The target was the bromodomain of human bromodomain testis-specific protein: RLTNQLQYLQKVVLKDLWKHSFSWPFQRPVDAVKLQLPDYYTIIKNPMDLNTIKKRLENKYYAKASECIEDFNTMFSNCYLYNKPGDDIVLMAQALEKLFMQKLSQM

The starting binder was an antibody Fv: VH: QITLKESGPTLVKPTQTLTLTCTVSGFSLTSRLVHWIRQPPGKALEWLGVILSNDMTNYNAAFMSRLTITKDNSKNQVVLTMNNMDPVDTATYYCARFNDILMAFDYWGQGTLVTVSS VL: DIQMTQSPSSLSASVGDRVTITCKASQDISSYLAWYQQKPGKAPKLLIYDASSRYTGVPDRFSGSGYGTDFTFTISSLQPEDIATYFCQQVASSPLTFGQGTKLEIK

Predicted starting complex, target first:
Amino acid sequence: RLTNQLQYLQKVVLKDLWKHSFSWPFQRPVDAVKLQLPDYYTIIKNPMDLNTIKKRLENKYYAKASECIEDFNTMFSNCYLYNKPGDDIVLMAQALEKLFMQKLSQM
Amino acid sequence: QITLKESGPTLVKPTQTLTLTCTVSGFSLTSRLVHWIRQPPGKALEWLGVILSNDMTNYNAAFMSRLTITKDNSKNQVVLTMNNMDPVDTATYYCARFNDILMAFDYWGQGTLVTVSS
Amino acid sequence: DIQMTQSPSSLSASVGDRVTITCKASQDISSYLAWYQQKPGKAPKLLIYDASSRYTGVPDRFSGSGYGTDFTFTISSLQPEDIATYFCQQVASSPLTFGQGTKLEIK
Repeated sequence: RLTNQLQYLQKVVLKDLWKHSFSWPFQRPVDAVKLQLPDYYTIIKNPMDLNTIKKRLENKYYAKASECIEDFNTMFSNCYLYNKPGDDIVLMAQALEKLFMQKLSQM
Repeated sequence: QITLKESGPTLVKPTQTLTLTCTVSGFSLTSRLVHWIRQPPGKALEWLGVILSNDMTNYNAAFMSRLTITKDNSKNQVVLTMNNMDPVDTATYYCARFNDILMAFDYWGQGTLVTVSS
Repeated sequence: DIQMTQSPSSLSASVGDRVTITCKASQDISSYLAWYQQKPGKAPKLLIYDASSRYTGVPDRFSGSGYGTDFTFTISSLQPEDIATYFCQQVASSPLTFGQGTKLEIK
């Protein structure tokens, strides 16, 4: 069963992030082999992406909103941990995180 | 001073592959995105695609079967390759820098006219 | 894909006139809209971003307004050097799309 907060995360937060023109790098799990990132899974222990969050919301995986919020934050933190400040993908993640925090404040 | 310049052939025969190079100066390709955009004569601009510093790409679905964008950050170059050119692909091709704070293209190359004809 | 429809397609006005160009998005794009000026044989130049913000160095006779789907670009007092084609562009969603343009001429 989805709570009112989980419904907001699915119908507003995820929807708005997904449609954002900077979301495309985050719409699938990182493919470390294709991107030639041999140390990715050594550094990133909890991979996360928007499609995984989407599927978890659709399948009612989350018991409460804080679990879903933690997955969003894991996705952003992974990007900041693996990449360098000022990298293009970090700037894109920062813009998405700003939108995420804005939408969360309205919940 | 920020500049972008497109270079490559101006005449291509049908079925041939077009390769254009965008050479940038005054900013890092690791921190700002360079997109390819084209404008057929007398028509609207068409967005083609973008590449990140880690080689992730996003292409316009209308072109994605024939389009490849690559990047060499050390050479300050973004390269467009478009296969199987057709006369309808005749256009001025631009590279442009996207400013993610403004959410707009703040600097454009001069563009290069590519004519596809027998 | 989000379609951007401009009107009018062409416009003729006198120096000093107020000029208004409209741009309509086929879907809600919030304020993610830019306006460009393109003179013959030249690349576009950014005038307005975020629907209403003037880019650095753009004269204050140029302005933009709108939110959601309906957007307006205005030149408050037309100058001879403003002869150009003007385009809107949405940056809300991929693929990024441009309006067809409005060709502006002086009477």

The site was a largely helical surface where the target's aromatic F22 and W24 lay among other nonpolar residues, with polar anchor points at S21 and D88. Binder residues carry the prefix VH or VL here, and unprefixed residues belong to the target. Numbering runs sequentially along each chain and follows no antibody scheme. All the structures and outcomes described were computed, and none was measured.

In the starting model, VH V50, VH L52, VH M56 and VH N58 of CDR-H2 gathered around W24. VH L52 also reached P25, D88, I89 and M92, while VH M56 reached P25 and L35. In CDR-H3, VH F98, VH D100 and VH M103 lay against F22. D88 formed hydrogen bonds with VH S53 and the backbone of VH T30, and was touched by VH L33. The backbones of VL V91 and VL A92 were hydrogen-bonded to S21.

Under the first mutant, VH D100P in CDR-H3, interaction with the target was predicted to be strongly favoured. The aspartate had rested against F22, and the proline kept that contact while also reaching L91. Nearby, VH I101 met L91 and VH R32 bonded to the backbone of G86. The backbone bond to D88 passed from VH T30 to VH S31, and VH L52 drew away from D88.

A carboxylate is costly to bury against nonpolar side chains, whereas proline offers a compact hydrocarbon ring and restricts the motion of a loop. Either property could have helped. This mutant became the best design so far.

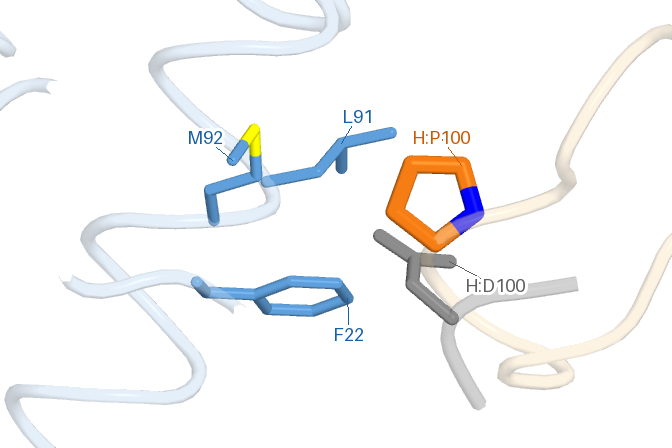
VH D100P beside the target's F22, L91 and M92, with the old side chain gray, the new one orange and target residues blue, as in all the close-ups. In every panel, a dashed line is a polar contact in that particular model; a bond that most other predictions lack is treated as absent in the text.

With VH N58K in CDR-H2, the binder was expected to bind much as before. Lysine lay against W24, as asparagine had. Elsewhere, VH L33 reached M92 and VH L52 regained D88, while the backbone bond to D88 returned to VH T30 and VH R32 lost its bond to G86. A positive charge can interact favourably with an indole ring, but no net benefit appeared, and the change was not kept.

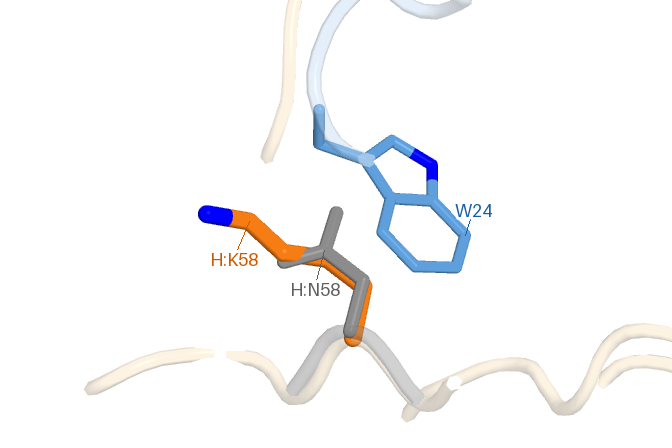
VH N58K beside the target's W24.

As for VH M103Y in CDR-H3, the binder ended up binding worse in the prediction. Tyrosine preserved methionine's contact with F22 and added both packing and a hydrogen bond with H20. VH L33 also met M92, and VH L52 met D88. These gains did not explain the decline. Perhaps a rigid, bulky ring fitted less comfortably than a flexible thioether chain, or its hydroxyl cost more to remove from water than the new bond repaid. Methionine stayed.

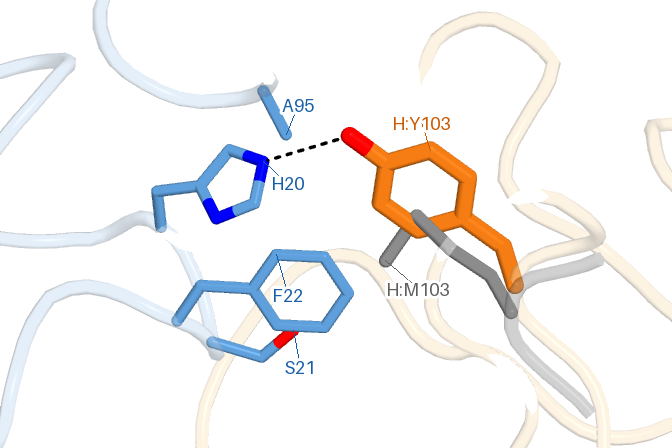
VH M103Y with the target's H20, S21, F22 and A95.

Under VH L33M in CDR-H1, modelled binding was far better. Leucine had touched D88 and bonded to it through the backbone. Methionine did both and extended to M92 as well. Its longer, unbranched chain plausibly filled the space against that nonpolar residue without disturbing the D88 anchor. Leucine had also reached M92 in the two preceding mutants with no overall gain, so the quality of the fit probably mattered more than contact alone. The change joined VH D100P in the best design so far.

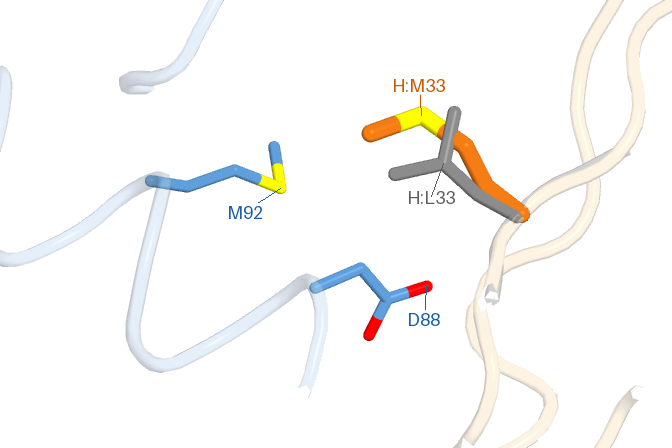
VH L33M beside the target's D88 and M92.

When the binder took on VL S94L in CDR-L3, the result was a slight improvement in predicted binding. Serine had only grazed S21 and W24, whereas leucine settled against both. The larger nonpolar side chain probably covered more of the tryptophan, complementing CDR-H2. Its neighbour VL S93 lost a hydrogen bond to the backbone of K19, which may have offset part of the benefit. The leucine was carried forward.

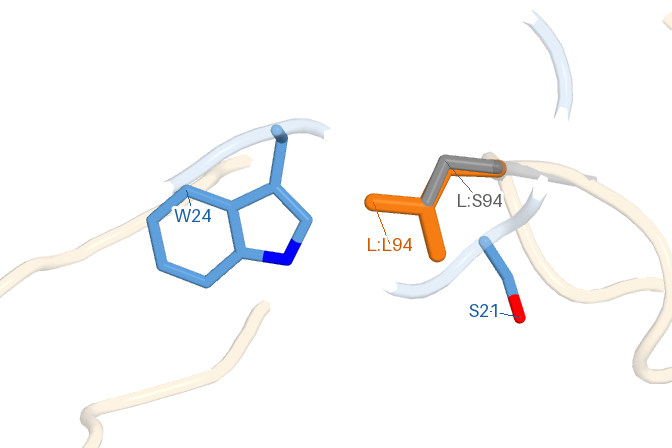
VL S94L beside the target's S21 and W24.

Under the VL Y32H mutant in CDR-L1, the computed interaction was essentially unaffected. Tyrosine had only brushed H20, and the smaller histidine made no lasting contact with the target. A contact that VH M103 had by then formed with H20 also disappeared. This edge of the interface seemed to contribute little, and the tyrosine was retained.

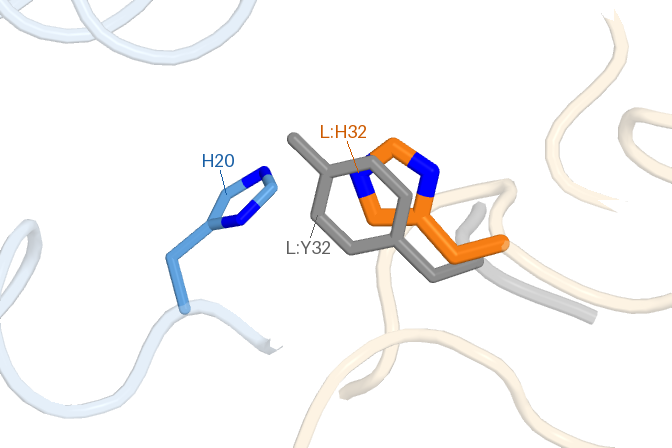
VL Y32H near the target's H20.

With VH N58K, now tried alongside VH M33 and VL L94, the binder was again expected to bind about as avidly as before. Lysine took over asparagine's contact with W24, and this time nothing shifted elsewhere. The same result in two backgrounds suggested that the position tolerated a long, flexible, charged side chain without profiting from it. The best design so far kept its asparagine.

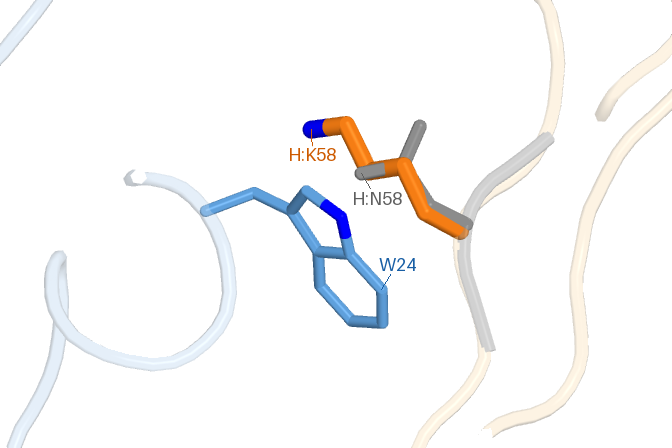
VH N58K and the target's W24.

As for VH M56Q in CDR-H2, the binder ended up with about the same predicted affinity. Glutamine lay against W24, P25 and L35 just as methionine had. The two are similar in length and flexibility, so glutamine could probably follow the same surface while leaving its polar tip within reach of water. The change was not adopted.

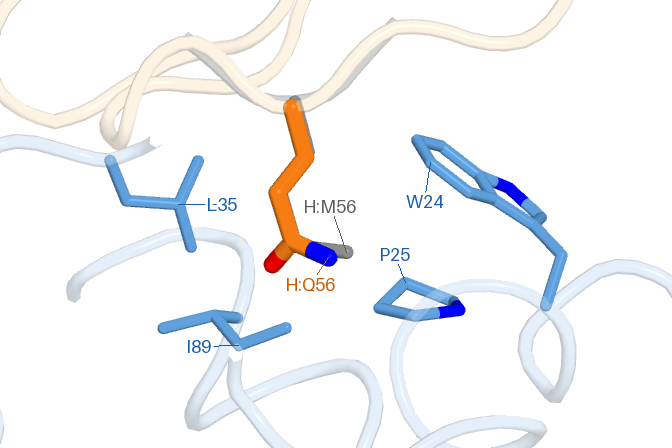
VH M56Q among the target's W24, P25, L35 and I89.

Under VH F98Y in CDR-H3, modelled binding was about the same. Both rings rested against F22, and tyrosine's hydroxyl gained no hydrogen bond to the target. The aromatic ring that the two residues share appeared to supply whatever this position contributed, and phenylalanine remained.

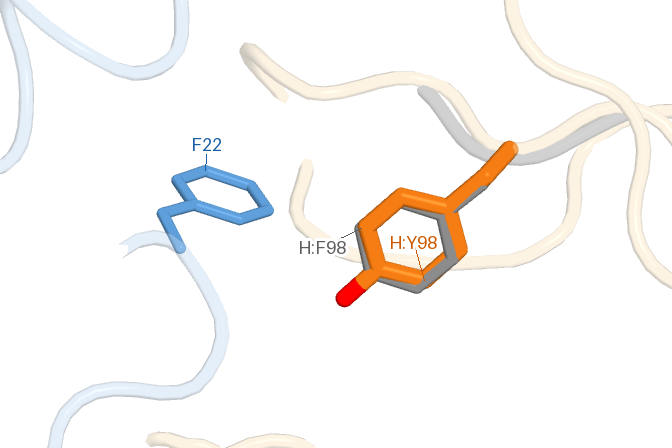
VH F98Y beside the target's F22.

Giving the binder VH S31T in CDR-H1 produced no appreciable change in predicted binding. Either residue formed a backbone-to-backbone hydrogen bond with D88. Such a bond does not directly involve the side chain, so threonine's extra methyl group probably mattered little as long as the loop held its shape. Serine was kept.

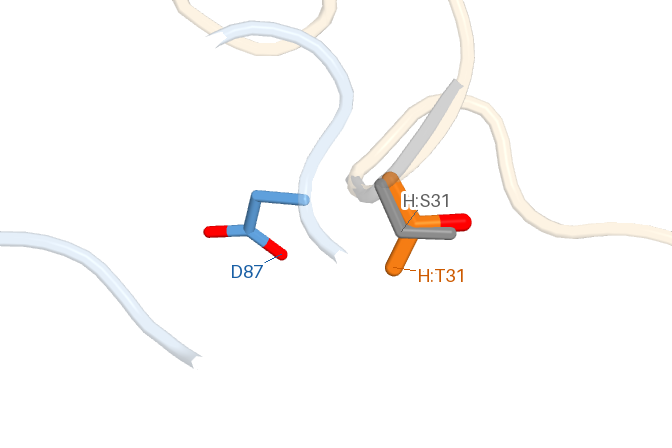
VH S31T near the target's D87.

Under the VL L94H mutant, interaction was predicted to be neither favoured nor disfavoured. Histidine covered S21 and W24 as leucine had, and VL S93 recovered its bond to the backbone of K19. Taken with the earlier serine, this suggested that enough bulk to reach the target mattered more here than a purely aliphatic character. Leucine stayed in the best design so far.

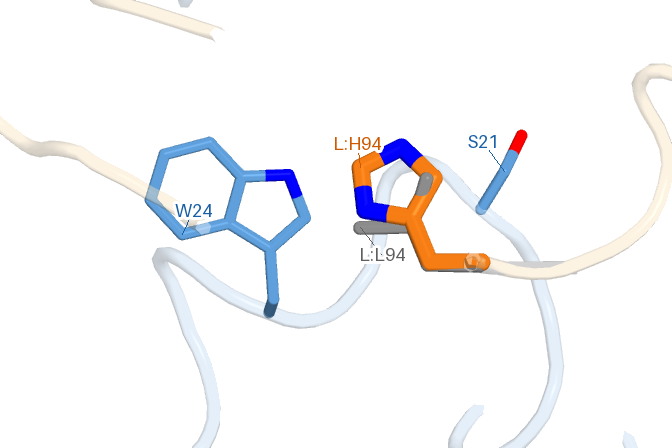
VL L94H beside the target's S21 and W24.

With VL Y32N, the binder was expected to hold the target much as before. Asparagine gave up tyrosine's faint touch on H20 and found no stable partner. VH M103 slipped from H20 and VH P100 from D88, which it had come to touch, while VH S31 met D87. Like histidine at this position, asparagine suggested that the tyrosine ring was dispensable, but it offered no advantage and was set aside.

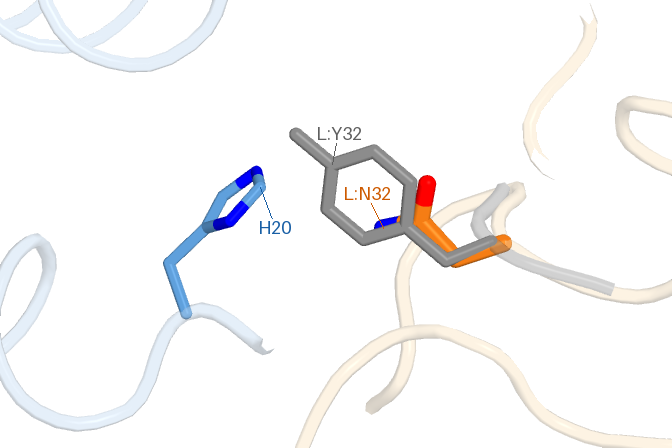
VL Y32N near the target's H20.

As for VL A92D in CDR-L3, the binder ended up binding about as well in the model. The backbone-to-backbone bond with S21 survived, and only the contact between VH M103 and H20 was lost. The new carboxylate probably faced solvent, where a charge costs little, unlike the original VH D100 against F22. Alanine was retained.

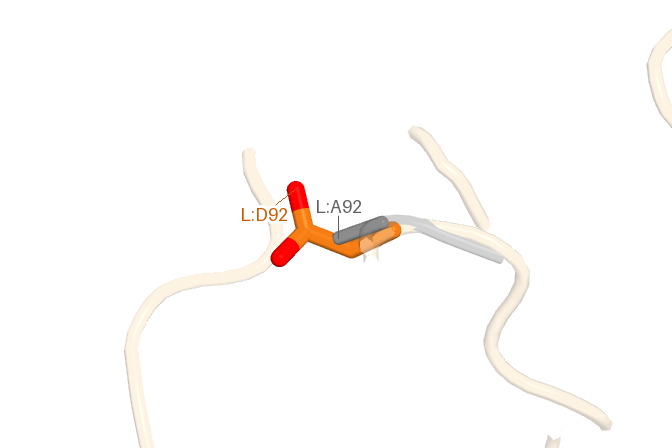
VL A92D, with no target residue close enough to be drawn.

Under VH P100L, predicted binding was worse. Leucine touched F22, D88 and L91, as proline had, but the surrounding contacts shifted. VH I101 lost L91, VH M103 lost H20, and VH M33 no longer packed against D88. In exchange, VH S31 met D87 and VL S93 bonded to the backbone of K19.

With both aspartate and leucine faring worse than proline, nonpolar character alone seemed insufficient. Proline's compact shape or constrained backbone probably helped to position its neighbours, and it was kept.

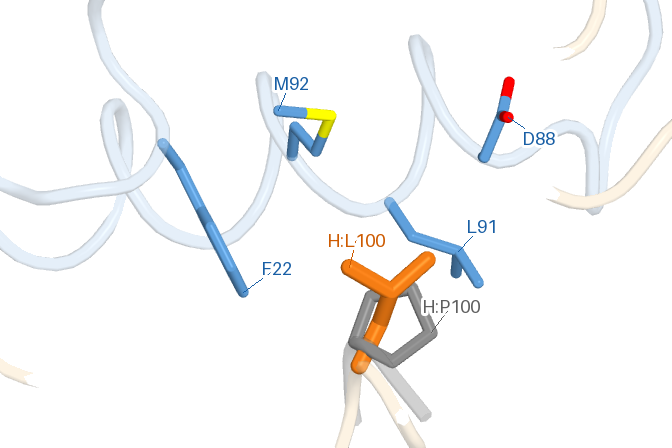
VH P100L among the target's F22, D88, L91 and M92.

When the binder took on VL V91S in CDR-L3, the result was little change in computed binding. Serine preserved valine's backbone hydrogen bond to S21, although VH V50 came away from W24 and VH P100 from D88. Here too, a residue that met the target through its main chain tolerated a different side chain. The change was not carried forward.

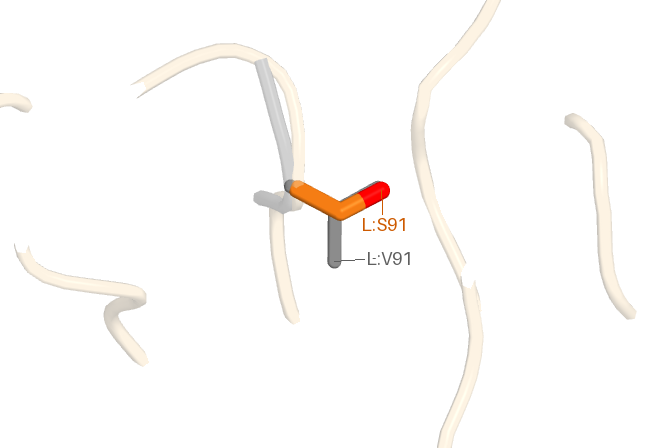
VL V91S, with no target residue near enough to be shown.

Under the VH M56S mutant, the modelled interaction was largely unaffected. The short serine still touched W24 but lost methionine's contacts with P25 and L35. Elsewhere, VH S31 gained D87 and VH P100 lost D88. Together with the glutamine mutant, this implied that reaching P25 and L35 from this position added little, even though those contacts looked chemically well matched. Methionine remained.

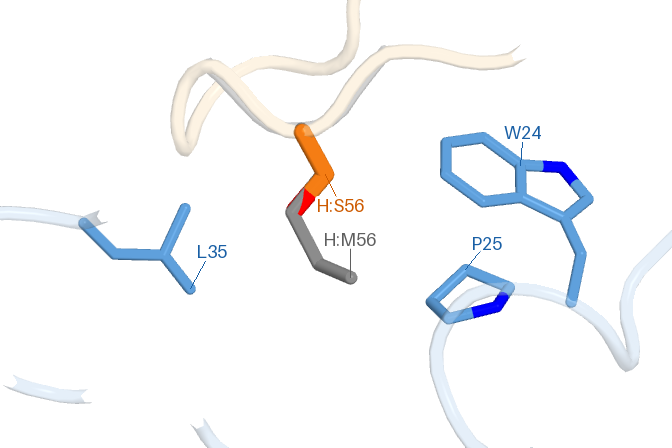
VH M56S with the target's W24, P25 and L35.

With VH N58F, the binder was predicted to bind far less avidly. Phenylalanine kept asparagine's contact with W24 and added P25, while VL Y32 met S21. However, VH M56 lost W24, VH L52 lost M92 and VH I101 lost L91. The broad, rigid ring may have crowded the space around W24 and shifted the binder away from L91 and M92, whereas the tolerated lysine could bend aside. The change was dropped.

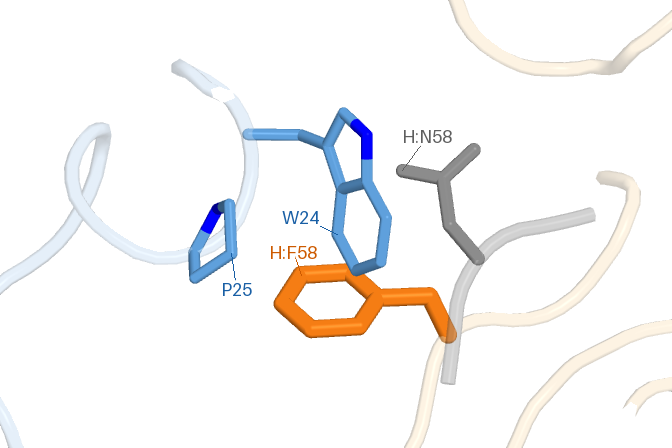
VH N58F beside the target's W24 and P25.

The best design overall combined VH D100P, VH L33M and VL S94L. It was predicted to bind far better than the starting design, and its interface was modelled with confidence.

Its sequence was: VH: QITLKESGPTLVKPTQTLTLTCTVSGFSLTSRMVHWIRQPPGKALEWLGVILSNDMTNYNAAFMSRLTITKDNSKNQVVLTMNNMDPVDTATYYCARFNPILMAFDYWGQGTLVTVSS VL: DIQMTQSPSSLSASVGDRVTITCKASQDISSYLAWYQQKPGKAPKLLIYDASSRYTGVPDRFSGSGYGTDFTFTISSLQPEDIATYFCQQVASLPLTFGQGTKLEIK

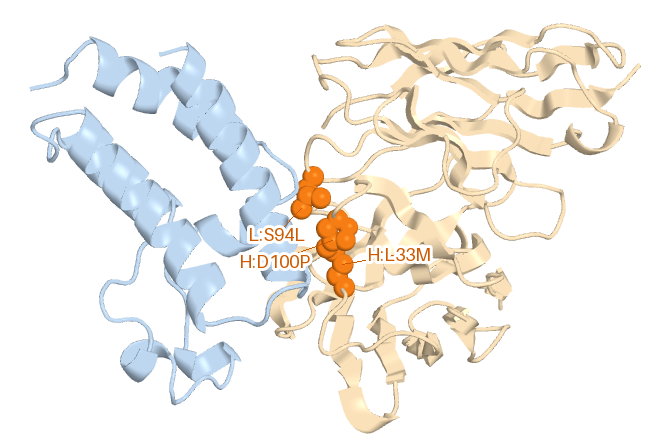
The whole final complex, with the target pale blue, the binder pale orange and the side chains that differ from the start shown as orange spheres.

The predictions favoured a binder that fitted closely against the target's nonpolar F22, W24, L91 and M92 while keeping hydrogen bonds to D88 and S21. The strongest preferences were for proline at VH 100, against F22 and L91, and for flexible methionine at VH 33, spanning D88 and M92. Around F22, either phenylalanine or tyrosine served at VH 98, and methionine was preferred to tyrosine at VH 103. Around W24, a side chain with the reach of leucine or histidine suited VL 94, for a small benefit, while asparagine or lysine suited VH 58.

VH S31, VL V91 and VL A92 bonded through their backbones and tolerated the replacements tried, as did the side-chain positions VH 56 and VL 32. The packing by VH V50, VH L52 and VH I101 and the hydrogen bonds from VH R32 and VH S53 also belonged to the final interface, but those residues were never varied. The predictions argued against aspartate or leucine at VH 100, tyrosine at VH 103 and phenylalanine at VH 58. Both of those aromatic replacements gained contacts of their own, yet left the binder with weaker predicted binding.